Fitting a minibinder to the pathogenicity locus Cdd1 protein

How can a small helical protein cover a surface that mixes tryptophan rings with charged and polar groups? Burying nonpolar surface is favorable, but a polar group that loses its water needs a new partner. This is the problem posed by our site on the pathogenicity locus Cdd1 protein from Bacteroidota. All structures and outcomes here come from computation, and none from experiment.

Target sequence, possibly one domain of the protein: MKTPKLNLTIAEKASLKKAGILINQLKDYAADEICEILQITQHRAKQIAALIEFQAISSIGPKFAQDLVDMGIYALAQLKDKNGADLLNEHELLIGAHTDPCVEDQFRLVVHHANNPGNHKQWWHFTAERKAYRLQHGYPANRPQKKWTELEQYN

Starting binder, 69 residues: MLTKEEVGEQFGAFADSHPGASPEELIKLVLIFLRFYFNNYESEEEMIESLKEFFKGFPEYRSAFMDLL

Each trial makes replacements in the parent sequence, the best design up to that point. They are carried forward only if the variant improves on it.

Trial 1. Does E9L/F36Y/Y41E cost anything in binding? Result: Yes, a large loss is predicted. In the binder's first helix, L9 settles against target W124, and in its second, Y36 adds a hydrogen bond to target D67. In the following loop, however, E41 finds no steady partner, and binder N40 loses its hydrogen bonds to target S58 and S59. That loss may outweigh the gains.

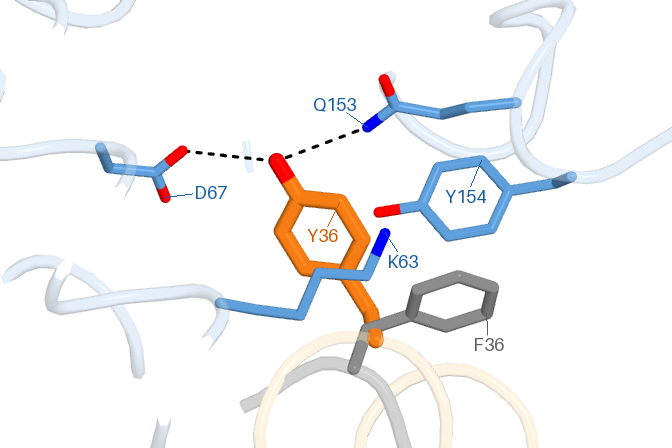
F36Y is shown near target K63, D67 and Y154, with the old side chain gray, the new one orange and target residues blue. Here and below, any dashes link polar atoms that lie close in one sampled model; the text counts only contacts that most of the models share.

Trial 2. Would Y37K/E42L tighten or loosen the grip on the target? Result: Loosen it greatly, in the prediction. The variant cannot be placed reliably. Binder Y37, in the second helix, had rested against target K63, F64, V103 and Q106, while loop residue E42 formed a salt bridge with target K2. Lysine brings a positive charge near K63 and leucine cannot form the bridge, so either could be responsible.

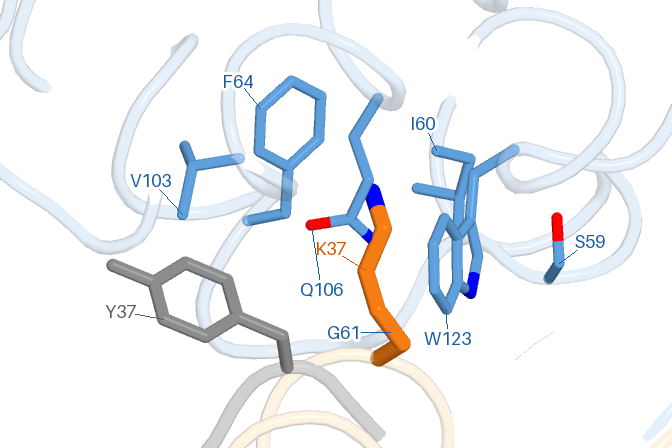
Y37K is laid onto the parent's pose near target F64, V103 and Q106.

Trial 3. Is E9R/Q10E/A13I likely to hurt the interaction? Result: Yes, the predicted interaction is weaker. All three positions lie in the first helix. Binder R9 reaches target W124 and I13 reaches W123, but E10 gives up the contact Q10 had with W123, and binder L2 leaves W124. A carboxylate may be a poor cover for these rings.

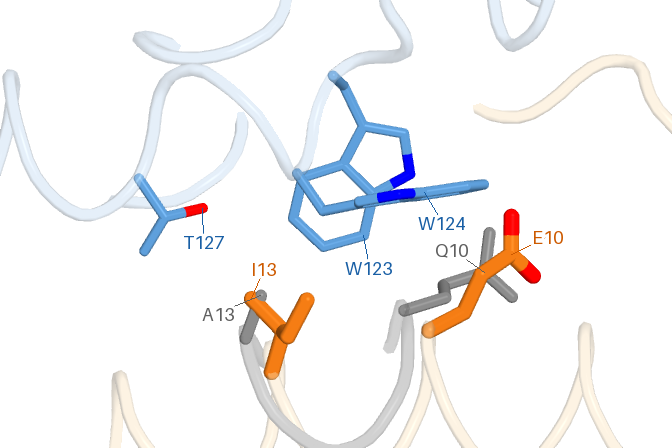
A13I and Q10E are shown with target W123, W124 and T127.

Trial 4. What does M1D/F14L/Y41K do to binding? Result: It impairs predicted binding. Binder D1, at the chain's start, gains a salt bridge with target K2. In the first helix, L14 keeps target C102 and W123 but misses D100, which the larger phenylalanine reached. Binder K41 now lies against K2, and N40 again loses its bonds to the target serines. The new salt bridge evidently does not compensate.

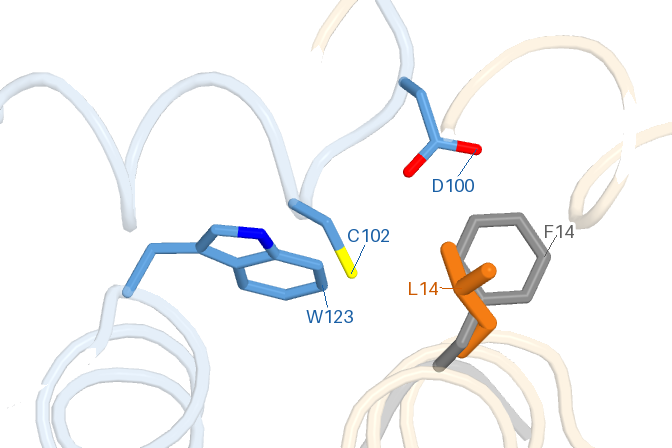
F14L is shown with target D100, C102 and W123.

Trial 5. Does the Q10H/A13E variant bind less or more avidly than the parent sequence? Result: Far less avidly, by prediction. No dependable binding arrangement emerges. Binder Q10 had lain across target W123 and W124, and A13 against W124 and T127. Replacing that small methyl group with a longer, charged side chain could disturb the fit, though H10 may contribute too.

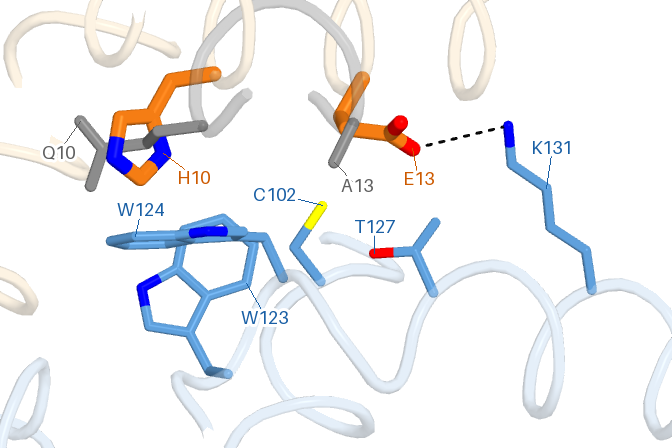
A13E and Q10H are shown with target W123, W124 and T127.

Trial 6. Is there a binding cost to H18Q/Y37R? Result: Yes, the computed cost is large. Binder Q18, in the loop after the first helix, keeps the hydrogen bond to target D100 but leaves P101. R37 forms a salt bridge with target D67, yet sits near the like-charged K63 and loses F64, Q106 and Y154. The bonds from binder N40 to the target serines also disappear. Together with trial 2, this suggests that position 37 dislikes a positive charge.

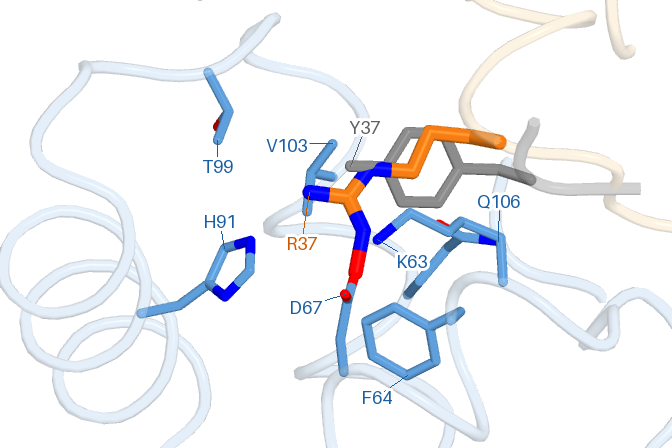
Y37R is shown with target K63, D67, V103 and Q106.

Trial 7. Would E6L/Q10R/Y37A firm up or slacken the hold? Result: The modelled hold slackens sharply. The complex has no trustworthy geometry. Binder E6, in the first helix, only grazed target W124, so the likelier causes are the charge added beside the tryptophans at position 10 and the loss of the ring at 37, along with its hydrogen bond to target Y154.

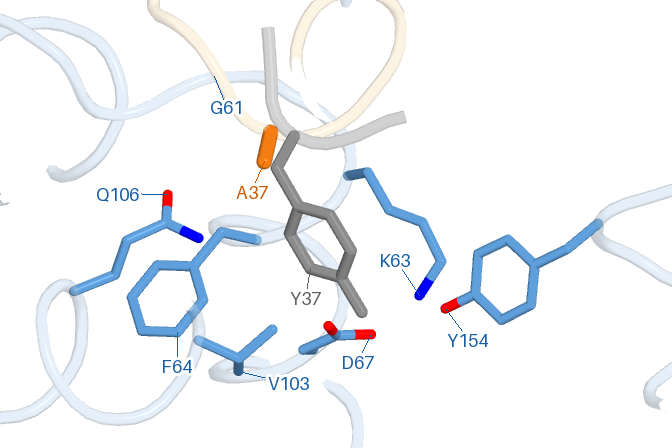
Y37A is shown with target K63, F64, V103 and Y154.

Trial 8. Should we expect A13D/F14L/D16E to harm the interaction? Result: Yes, severe harm is expected. Placement is again uncertain. Binder D16, in the first helix, bonded to target K131 through its backbone, which glutamate could also do. F14L still allowed a defined complex in trial 4. Suspicion therefore falls on D13, which would put a carboxylate beside target W124, although it is not tested alone.

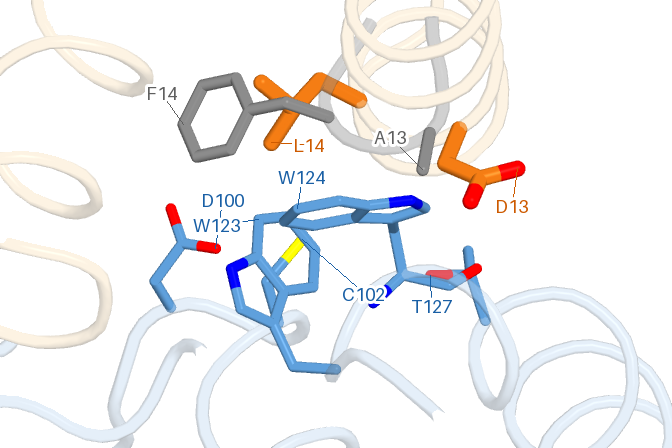
A13D and F14L are laid onto the parent's pose near target C102, W123, W124 and T127.

Trial 9. How does S17T/Y41K affect binding? Result: Predicted binding is badly impaired. The binder finds no convincing position. Its S17, in the first helix, had touched target P101 and hydrogen-bonded to R130, whereas Y41 hardly met the target. Since K41 permitted a defined complex in trial 4, threonine's extra methyl group may be crowding a tight spot.

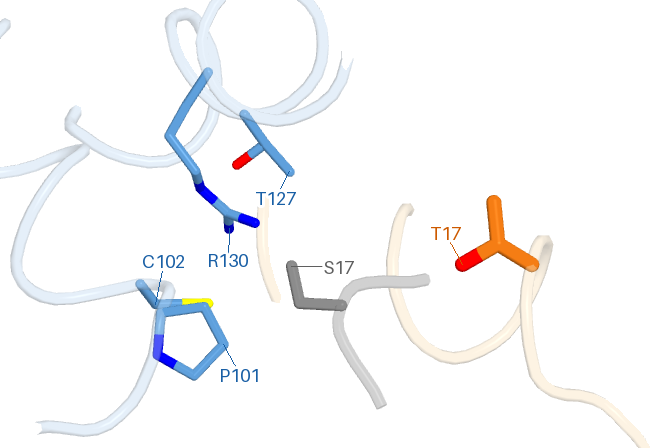
S17T is laid onto the parent's pose near target P101 and R130.

Trial 10. Is Q10M/F36N a less or more avid binder than the parent sequence? Result: More avid, according to the prediction. Binder M10 covers target W123 and W124 as glutamine did, but its flexible, nonpolar side chain plausibly suits the rings better. N36 keeps target K63 and Y154 and adds a backbone-to-backbone hydrogen bond with K63. Binder Y37 and F38 also gain packing against target Y154 and W123, respectively. The credit cannot be divided, and both replacements enter the parent sequence.

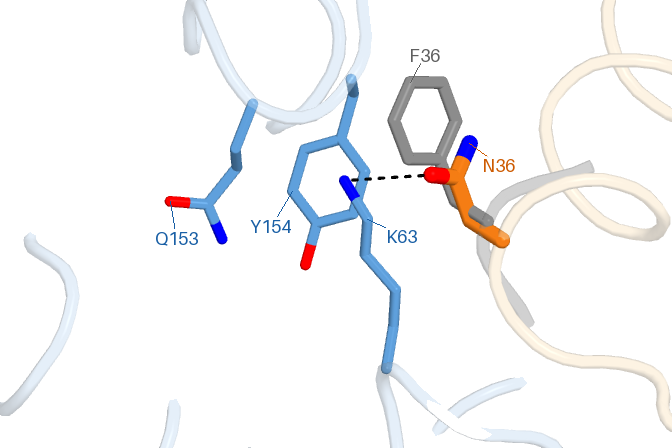
F36N is shown with target K63, Q153 and Y154.

Trial 11. Does M10A/F14V/N40Y sacrifice any binding? Result: Yes, a great deal in the model. Binder A10 no longer reaches target W123, V14 only brushes C102 and W123, and F33 also loses W123. In the loop, Y40 rests on target S59 without asparagine's hydrogen bonds to the serines. Uncovering W123 probably matters, and new contacts from binder E6 and E9 to W124 do not rescue the design.

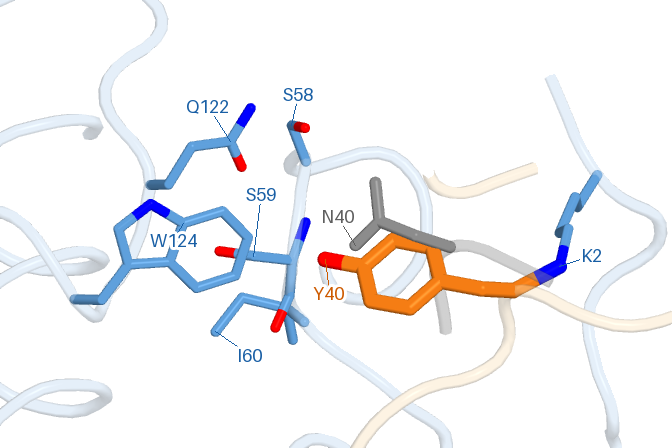
N40Y is shown with target K2, S58 and S59.

Trial 12. Would E6N/Y37F/F38L tighten or loosen the grip? Result: Loosen it, the calculation suggests. Binder N6 gains target W124. F37, lacking the hydroxyl, loses the hydrogen bond to target Y154 and shifts from F64 and Q106 toward W148. Loop residue L38 keeps target S59 but loses both W123 and W124. These seemingly conservative replacements may give up too much contact.

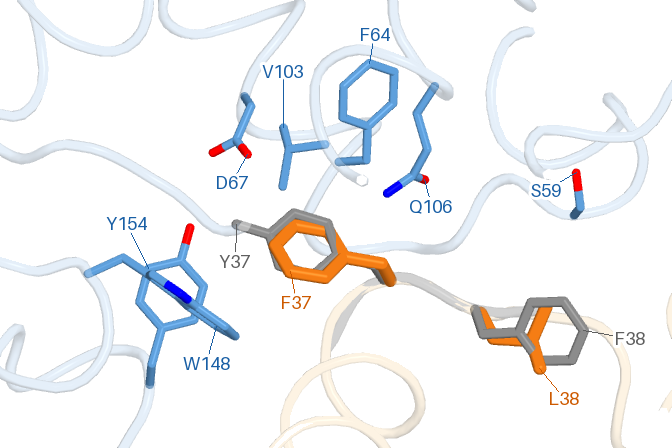
Y37F and F38L are shown with target S59, V103, W148 and Y154.

Trial 13. Is M10R/F14M likely to damage the interaction? Result: Yes, it likely weakens it. Binder R10 still lies against both target W123 and W124, but M14 makes only glancing contact with D100, C102 and W123. A flexible chain may fill this space less well than a flat ring. Binder Y37 also loses its backbone bond to target G61.

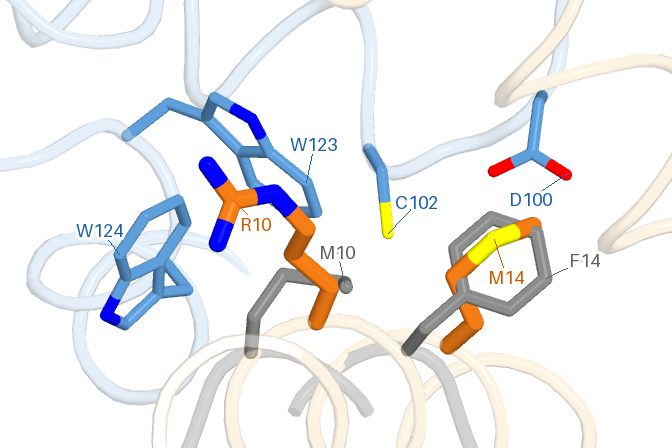
F14M and M10R are shown with target D100, C102, W123 and W124.

Trial 14. What is the effect of E9V/Y37M/F38L on binding? Result: Computed binding declines. Binder V9 gains target W124. M37 touches target V103, W148 and Y154 but loses the hydrogen bonds to G61, Q106 and Y154, while L38 trades S59 and the tryptophans for Q106. Nonpolar contact alone seems insufficient where the second helix ends.

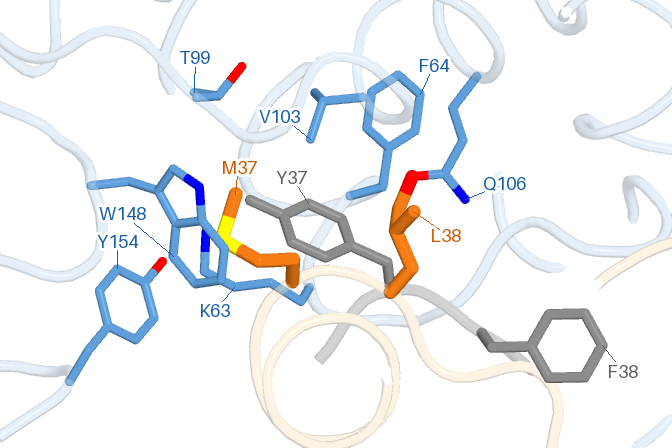
Y37M and F38L are shown with target V103, Q106, W148 and Y154.

Trial 15. Does E6K/S17K/N36Y bind less or more avidly than the parent sequence? Result: Much less avidly, as modelled. No reliable complex is obtained. Binder K17 would replace a small hydrogen-bonding partner of target R130 with a long side chain of like charge. That is a plausible cause, but Y36 also appeared in an earlier large loss, and K6 cannot be excluded.

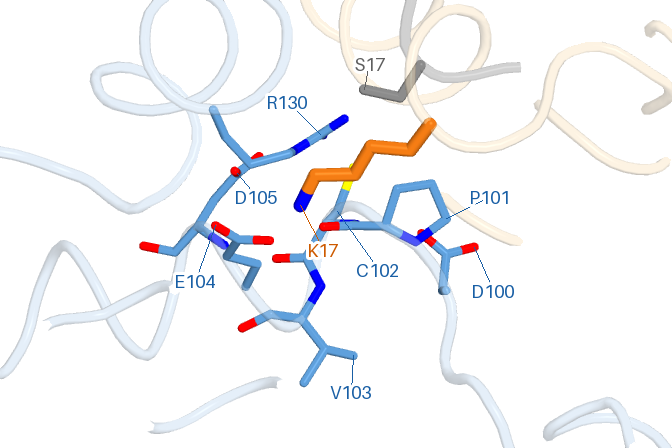
S17K is laid onto the parent's pose near target D100, P101 and R130.

Trial 16. Does M10L/N36W cost us binding? Result: Yes, predicted binding falls steeply. Binder L10 retains both target tryptophans, and W36 retains K63 but loses Y154. Elsewhere, binder L2, F14 and F33 lose target W124, D100 and W123, respectively. Branching at 10 or extra bulk at 36 may shift the helices, but the contacts do not fully explain so large a drop.

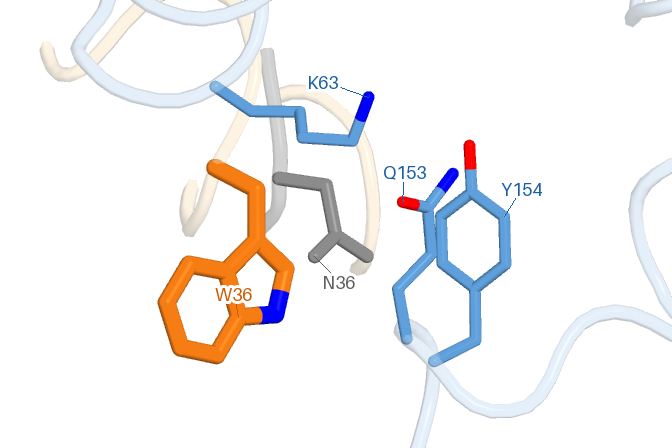
N36W is shown with target K63, Q153 and Y154.

Trial 17. Would N36F/Y37H/F38D firm up or slacken the hold? Result: The predicted hold is much firmer. Binder F36, the original residue, keeps the backbone bond to target K63 and packs against K63 and N155. H37 touches fewer residues than tyrosine but preserves the backbone bonds to target G61 and Q106. D38 exchanges packing on the tryptophans for a hydrogen bond to target W123, whose ring NH is a natural partner for a carboxylate. Binder N40 gains a bond to target Q122 and loses one to S59. A better polar fit may explain the gain, though no replacement is isolated. All three enter the parent sequence.

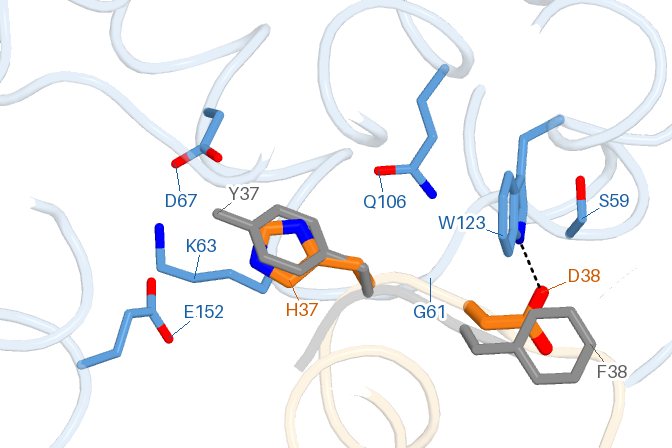
Y37H and F38D are shown with target G61, K63, Q106 and W123.

Trial 18. Is F14S/S17F/F33V likely to hurt the interaction? Result: Yes, the expected damage is heavy. The binder cannot be positioned with confidence. Its F14 and F33, one from each helix, had jointly covered target D100, C102 and W123. Shrinking both probably hollows out the interface, while F17 adds bulk and cannot make serine's hydrogen bond to target R130.

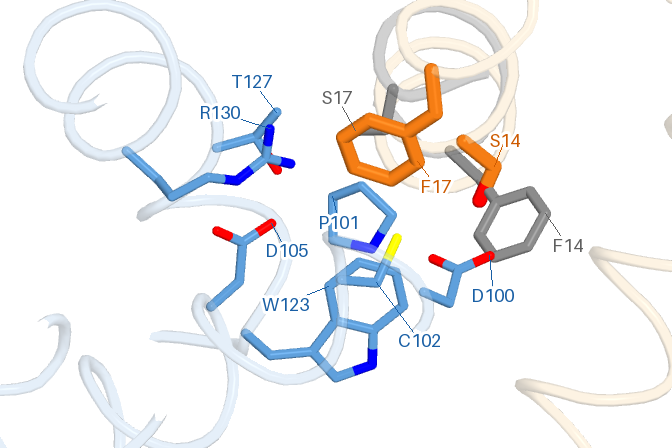
S17F and F14S are laid onto the parent's pose near target P101, C102, W123 and R130.

Trial 19. What does F14N/E42H do to binding? Result: It reduces predicted binding. Binder H42 touches target K2 as glutamate did, but N14 scarcely reaches C102 and W123 and loses D100. Binder N40 also loses its bond to target Q122. The missing ring at 14 is the likelier cause.

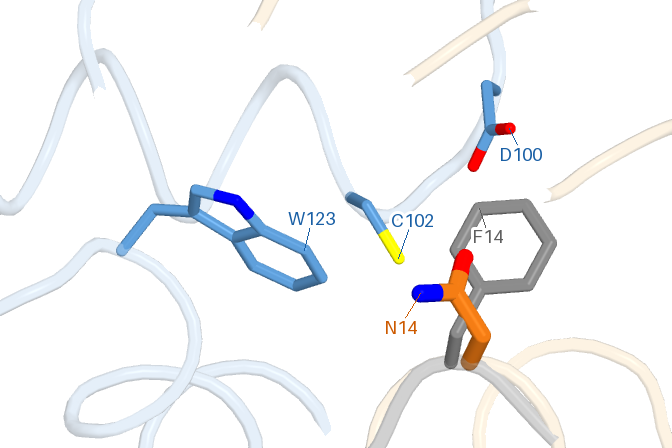
F14N is shown with target D100, C102 and W123.

The best design overall comes from trial 17. It differs from the start by Q10M/Y37H/F38D, has a confidently modelled interface and is predicted to bind far better.

Final sequence: MLTKEEVGEMFGAFADSHPGASPEELIKLVLIFLRFHDNNYESEEEMIESLKEFFKGFPEYRSAFMDLL

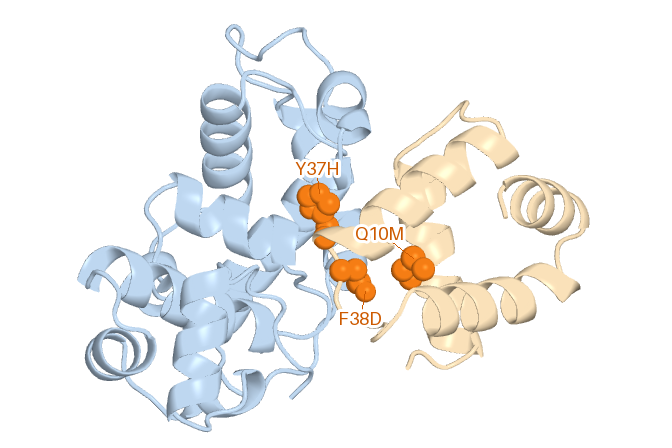
The final complex has the target in pale blue, the binder in pale orange and side chains that differ from the start as orange spheres.

What does this target want? The predictions favor nonpolar cover around target C102, W123 and W124: methionine at binder position 10, a small alanine at 13 and phenylalanines at 14 and 33. Every variant that replaces F14 fares worse. A small serine at 17 suits target P101 and R130, while binder H18 bonds to target D100, and L29 and I32 cover target W148.

Where the second helix ends, the predictions favor phenylalanine at 36 against target K63, with asparagine also workable, followed by polar residues. Histidine at 37 and aspartate at 38 do best in combination with F36. Binder N39, never varied, bonds to the backbone of target Q55, I57, S59 and I60, and N40 bonds to Q122.

The predictions disfavor charge at 10 or 13, larger residues at 17, tyrosine or tryptophan at 36, and lysine, arginine or purely nonpolar side chains at 37. Because every trial combines replacements, these preferences are inferences, and an added salt bridge or packing contact is no guarantee of better predicted binding.